Shaping a minibinder against a glutaredoxin

The starting design is a helical minibinder of 90 residues, set against a glutaredoxin from Methanobrevibacter sp. Both the structures and the verdicts on binding come from computation rather than measurement.

Target: MLKLYSTECPACKMVVKVLEDNNIEFEKITDEDEVLALANRYEIDNVPFAITSDGVVLASSVDIIEFAKKETK

Starting design: SLSVAEKQEQVLEELKNATDMTFDAAFGKFVDLYEAGDADLEFMRRTFNVLKANLARLAKQGKTGSRLFSDLKDAIAIVGYDIDKAEAAQ

Predicted complex (target, then binder):
């Protein structure tokens, strides 16, 4: 299950819509401390970002969308 | 109340005429339509160019480091993805 690290930002809202439209199962994580800790660990500048169940880091909206595109059937 | 088509025209007009003081609100209305599923292919094509014009305006103002600039860049990429996906299905 994909873990999406998100706030209520415009890009976050749009990425959620893309994931839902492509029937991608995900857990949305909004805890500020957890989001900041992981963003700092992976040197990510912005939300949204995501981590796949296999541990792959999707560091940007573009990376998440490309992941959704590959998972779409 | 306004129809989806009327909301779309309002948002397009507000984005086209956006100033530094009004763009954030206009962009928020665009995101609301997108989230609601009210942004069809034609609306996305029309807004794509308008969003890019606003990004260029912010860049000319030296605001490339702002959160708004980053959010707008992401929105443009997402709209482009949706356009590409829809056109590949034709």
């Amino acid at each position: 299950m994909l873990k999406l690290y998100s706030t209520e930002c415009p890009a976050c809202k749009m990425v959620v819509k893309v994931l839902e439209d492509n029937n991608i199962e995900f857990e949305k994580i909004t805890d500020e401390d957890e989001v900041l800790a992981l963003a700092n660990r992976y040197e990510i500048d912005n939300v949204p970002f995501a981590i796949t169940s296999d541990g792959v880091v999707l560091a940007s909206s573009v990376d998440i969308i490309e992941f959704a595109k590959k998972e779409t059937k | 109340s306004l129809s989806v088509a009327e909301k779309q025209e309002q948002v397009l007009e507000e984005l086209k005429n956006a100033t530094d003081m009004t763009f954030d609100a206009a962009f928020g209305k665009f995101v609301d339509l997108y989230e609601a599923g009210d942004a069809d292919l034609e609306f996305m094509r029309r807004t794509f160019n308008v969003l890019k014009a606003n990004l260029a305006r912010l860049a000319k103002q030296g605001k490339t480091g702002s959160r708004l600039f980053s959010d707008l860049k992401d929105a443009i990429a997402i709209v482009g993805y949706d356009i590409d996906k829809a056109e590949a299905a034709q």

Two binder helices form the interface. On helix 2, F27, F30, V31, Y34 and E35 cover the target's P10, K13, M14 and K17. On helix 4, D74 hydrogen-bonds to the target's S61, while I78 and Y81 lie across its M14, V18, I65 and K69. Each design below modifies the incumbent, the best design so far.

1. Q: Binder D82 has no steady target contact. Does D to K at position 82 hurt or help?
A: It helps greatly in the prediction, and becomes the incumbent. K82 packs against the target's M14 and forms a salt bridge with its D21, probably because lysine reaches farther than aspartate.

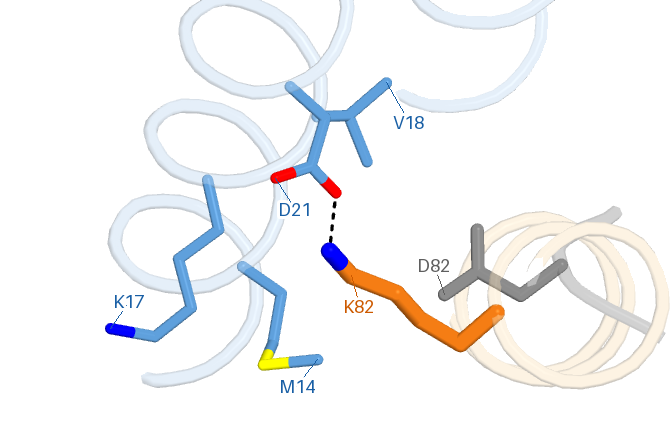
D to K at position 82 near target M14, K17 and D21, with the old side chain gray, the new one orange and target residues blue. Each close-up shows one of several predicted models, with close polar atoms joined by dashes; the text follows the consensus of the predictions, so the two can differ.

2. Q: Do R to L at position 67, A to E at 77 and Y to K at 81 undermine the incumbent? The originals graze the target's D45 and N46, touch V62, and cover V18, I65 and K69, respectively.
A: Yes, predicted binding falls sharply, with no reliable pose. New charges beside hydrophobic surface may be responsible.

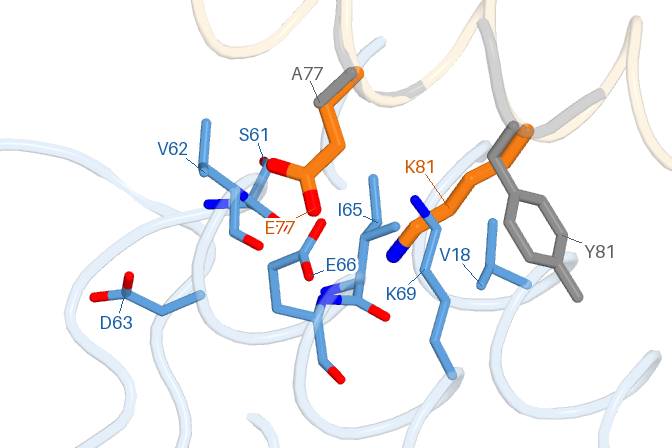
Y to K at 81 and A to E at 77, overlaid on the incumbent's pose, near target V18, V62 and I65.

3. Q: What follows from F to N at position 27, V to L at 31, Y to E at 34 and K to R at 82? The originals contact the target's P10, K13, M14, K17 and D21.
A: Decline, predicted to be steep. No convincing complex emerges, perhaps because two aromatic contacts give way to polar side chains.

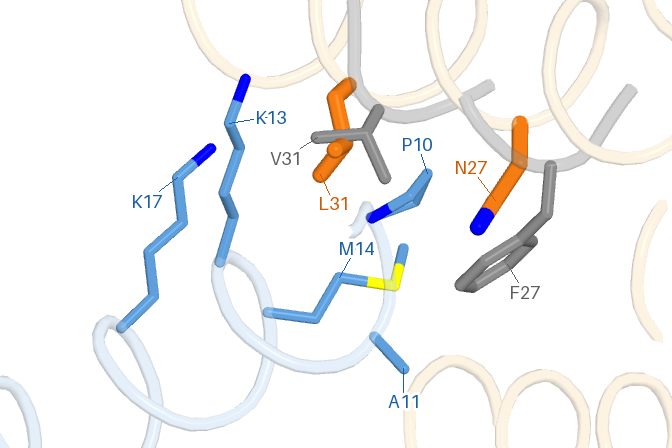
V to L at 31 and F to N at 27, near target P10, K13 and M14.

4. Q: Do G to K at position 28, D to Q at 74, Y to L at 81 and K to H at 82 weaken or strengthen association? G28 skims the target's P10, D74 bonds to its S61 and V62 backbone, and the others contact its M14-to-N22 stretch.
A: They greatly weaken predicted association. The placement is too uncertain to assign blame.

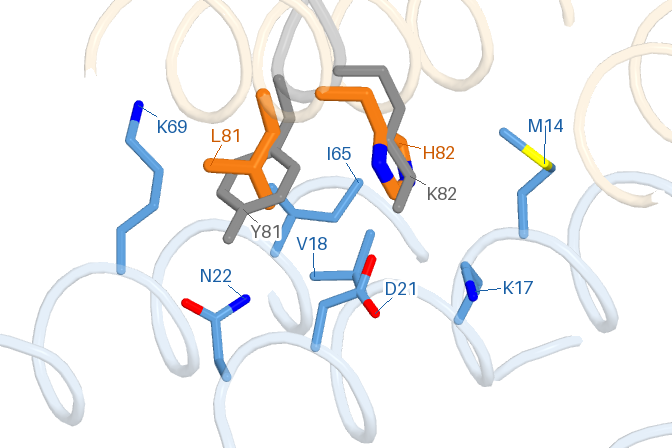
Y to L at 81 and K to H at 82, near target M14, V18 and D21.

5. Q: True or false: binding drops with F to L at position 27, R to M at 67, D to Y at 71 and Y to F at 81? The originals meet the target's P10 (F27), N46 (R67, D71) and V18 and N22 (Y81).
A: True, it is predicted to drop far. Without a trustworthy pose, the cause stays unclear.

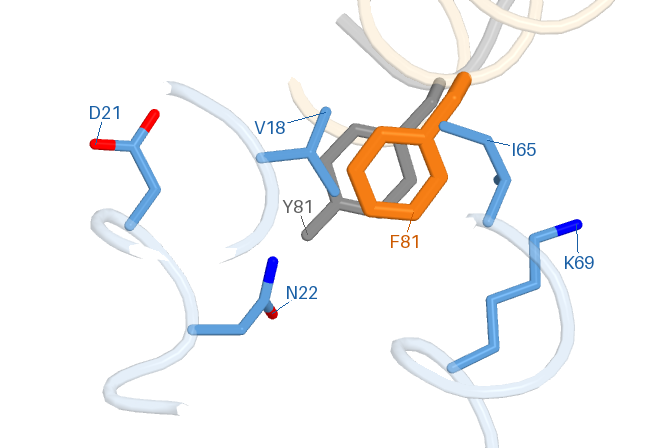
Y to F at 81, near target V18, N22 and I65.

6. Q: Do Y to V at position 34, D to N at 74 and K to E at 82 hurt or help? The originals engage the target's M14 and K17, S61 and V62, and M14 and D21, respectively.
A: They help predicted binding, and all three carry forward. N74 hydrogen-bonds to both the side chain and backbone of target S61, while V34 only grazes M14. E82 keeps the M14 contact despite repulsion from D21, suggesting that reach matters more than charge here. No single substitution can be credited.

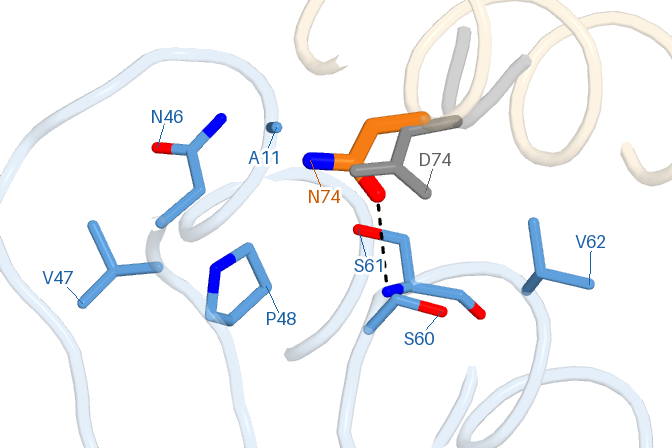
D to N at 74, near target S60, S61 and V62.

7. Q: Do F to T at position 27, G to F at 28, R to H at 67 and S to N at 70 undermine the incumbent? The first two originals lie by the target's P10, the others contact N46.
A: Yes, severely in the prediction. T27 and F28 both touch target P10, but positions 67 and 70 release N46. Added bulk at 28 may not compensate.

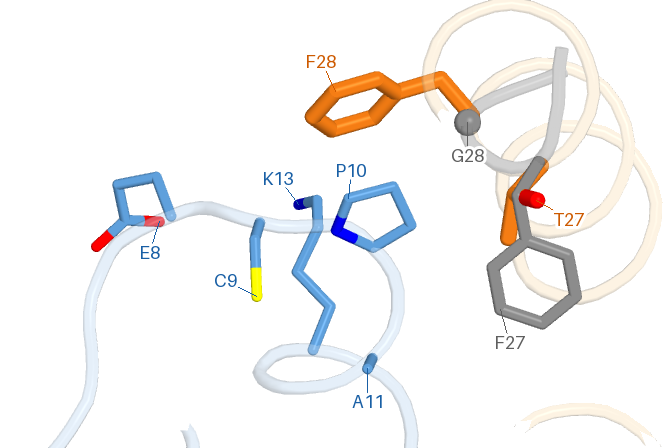
G to F at 28 and F to T at 27, near target C9 and P10.

8. Q: What follows from E to L at position 35, A to L at 77 and Y to F at 81? E35 has no steady partner, A77 touches the target's V62, and Y81 hydrogen-bonds to D21 and N22.
A: Decline, a large predicted one. L35 reaches the target's K13 and K17, and L77 retains V62, but F81 cannot hydrogen-bond and the bonds to N46 disappear. Crowding at 77 may contribute.

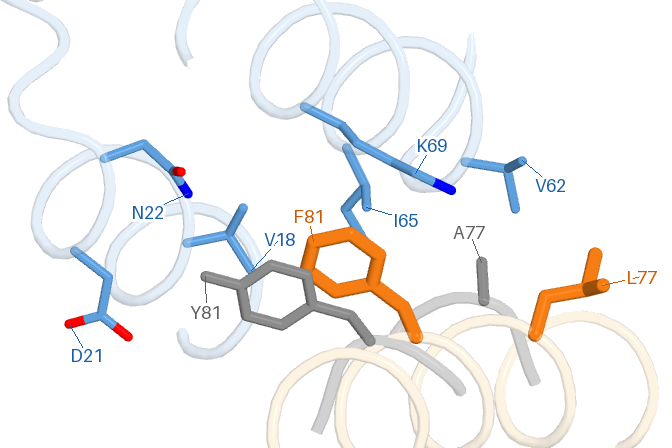
Y to F at 81 and A to L at 77, near target D21, N22 and V62.

9. Q: Do G to Y at position 28, R to G at 67, E to M at 82 and K to R at 85 weaken or strengthen association? The originals meet the target's P10, N46, M14 and D21, respectively.
A: They weaken it markedly in the model. Y28 covers target P10 and K13, M82 and R85 keep their partners, and G67 loses contact. Glycine may destabilize helix 4.

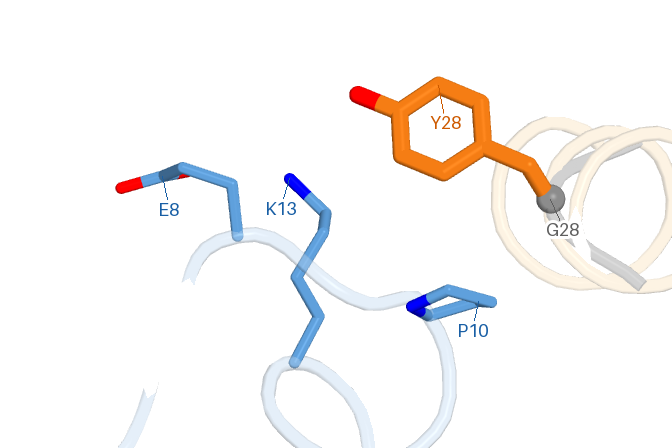
G to Y at 28, near target P10 and K13.

10. Q: True or false: binding drops with R to A at position 67, D to E at 71 and Y to H at 81? R67 and D71 contact the target's N46, and Y81 its V18, D21, N22 and I65.
A: False, predicted binding is about level, and the incumbent stays. A67 and E71 lose contact, while H81 still rests on target V18 and D21. The lost hydrogen bonds seem dispensable here.

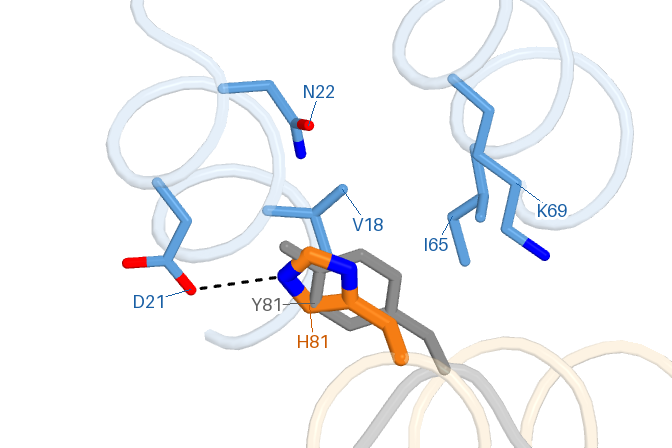
Y to H at 81, near target V18, D21 and N22.

11. Q: Do D to E at position 24, E to R at 42, M to Y at 44 and V to A at 50 hurt or help? D24 touches the target's P10, and the rest sit on helix 3 without steady target contacts.
A: They help predicted binding, giving a new incumbent. E24 still touches target P10, N74 gains a bond to the V62 backbone and I78 reaches I65, though other contacts lapse. Helix 3 remains uninvolved, so contacts alone do not explain the gain.

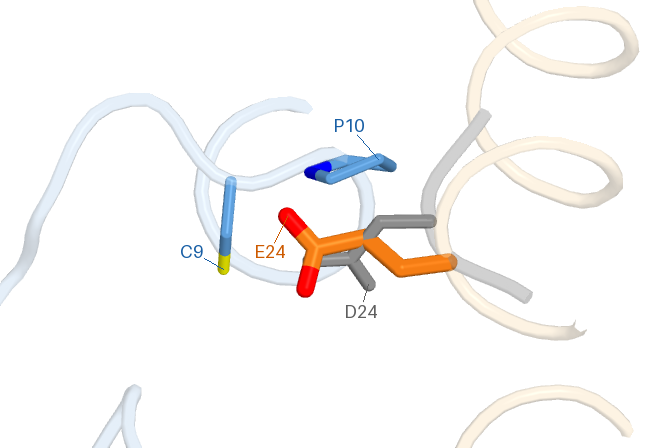
D to E at 24, near target C9 and P10.

12. Q: Binder A77 rests against the target's V62. Does A to F at position 77 undermine the incumbent?
A: Yes, predicted binding is worse. F77 touches target V62 and E66, but N74 loses its bond to the S61 backbone. The ring probably nudges helix 4 out of place.

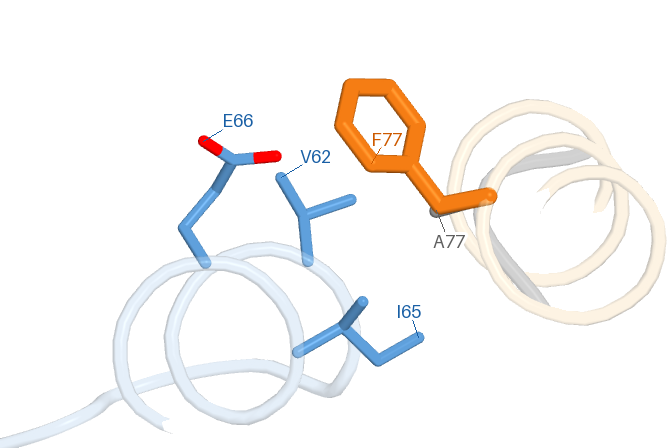
A to F at 77, near target V62 and E66.

13. Q: What follows from N to M at position 74, E to K at 82 and K to E at 85? N74 bonds to the target's S61 and V62 backbone, while E82 pairs with K17 and K85 with D21.
A: Decline, predicted to be large. M74 touches target A11 but forfeits the backbone bonds. K82 pairs with target D21 yet sits near K17, and E85 faces D21. Lost bonds and repulsion could both matter.

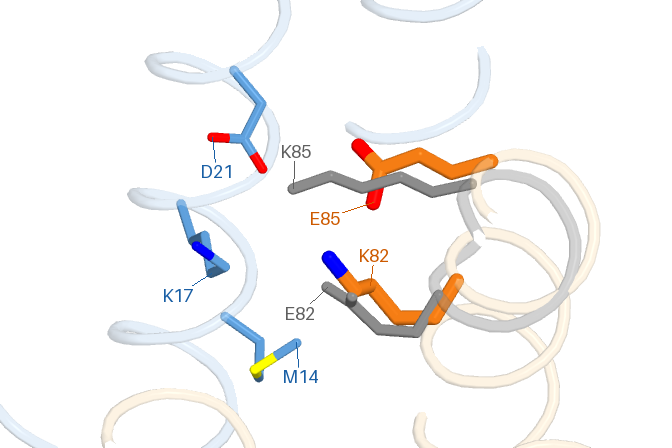
E to K at 82 and K to E at 85, near target K17 and D21.

14. Q: Binder V34 touches the target's M14. Does V to Y at position 34 weaken or strengthen association?
A: Neither, by prediction, so valine stays. Y34 adds contact with target K17 while E82 loses its salt bridge there, possibly an even trade.

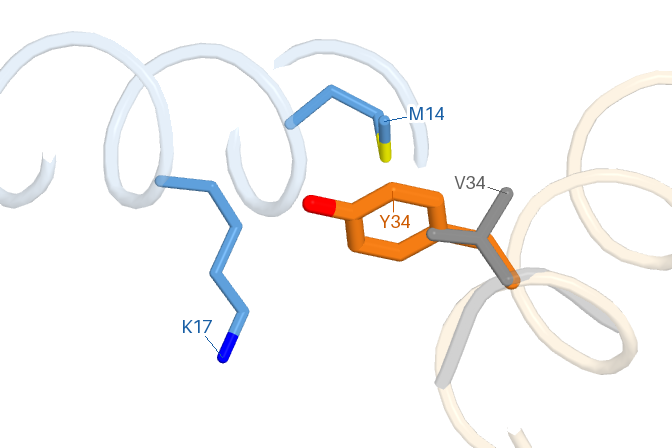
V to Y at 34, near target M14 and K17.

15. Q: Binder R67 brushes the target's D45. True or false: binding drops with R to K at position 67?
A: False, predicted binding holds, and arginine stays. K67 merely skims target N46, so this position looks peripheral.

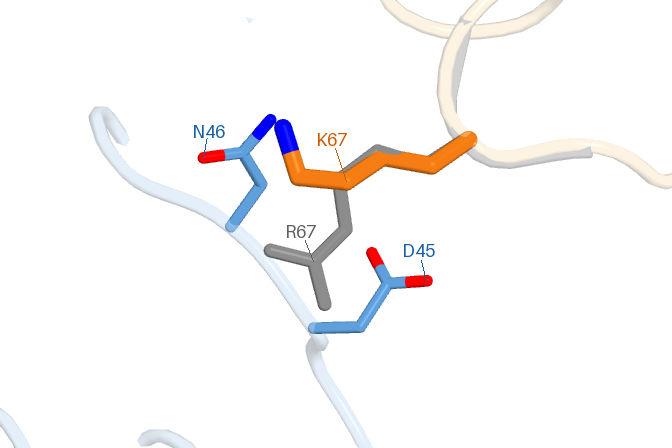
R to K at 67, near target D45 and N46.

16. Q: Do E to A at position 24, F to S at 30, E to K at 35 and R to T at 67 hurt or help? E24 touches the target's P10, and the others graze M14, K13 and D45.
A: They hurt predicted binding badly. A24 and T67 make only glancing contacts, and S30 and K35 nothing steady. Losing F30 may loosen the binder's own core.

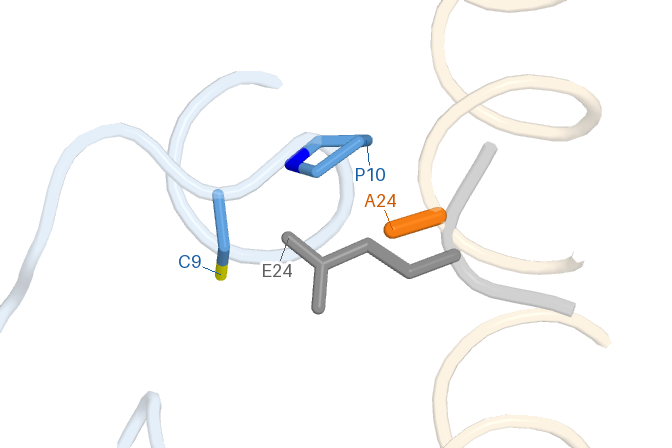
E to A at 24, near target C9 and P10.

17. Q: Do V to M at position 31, A to L at 77, E to I at 82 and K to R at 85 undermine the incumbent? V31 nestles against the target's P10, K13 and M14, and the others meet V62, K17 and D21, respectively.
A: Yes, predicted binding falls heavily, with no dependable pose. Larger side chains at 31 and 77 may not fit.

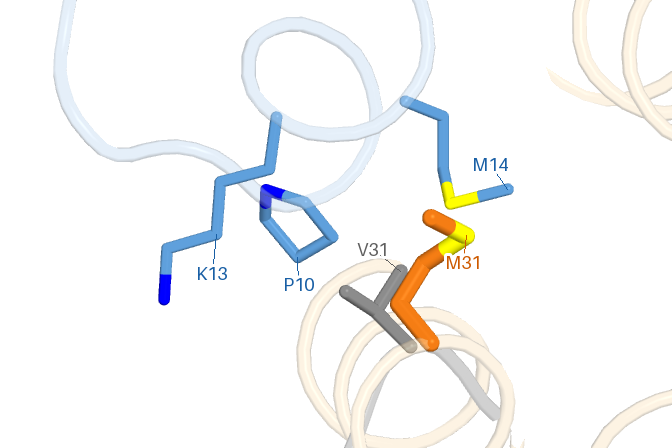
V to M at 31, overlaid on the incumbent's pose, near target P10, K13 and M14.

The best overall is design 11, which has a confidently modelled interface and is predicted to bind far better than the start.

Final design: SLSVAEKQEQVLEELKNATDMTFEAAFGKFVDLVEAGDADLRFYRRTFNALKANLARLAKQGKTGSRLFSDLKNAIAIVGYEIDKAEAAQ

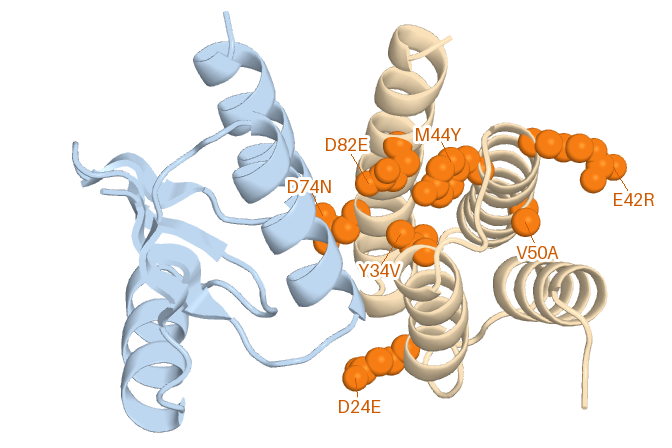
The final complex, with the target pale blue, the binder pale orange and side chains differing from the start as orange spheres.

The predictions favor hydrophobic cover over the target's P10, M14 and I65, supplied by binder F27, V31 and I78. Position 74 suits a short polar side chain that bonds to the target's S61 and V62 backbone, and position 77 is best kept small. A ring with a polar group, tyrosine or histidine, suits position 81 beside the target's V18 and D21. Position 82 wants enough length to reach target M14, and glutamate there with lysine at 85 complements the target's K17 and D21. Positions 34 and 67 allow some variation.

The predictions disfavor bulk at 77. Designs that enlarge 28 or 31, replace F27 or F30, or remove the polar group at 74 also fare poorly, though those substitutions always come in combinations, so their individual costs remain uncertain.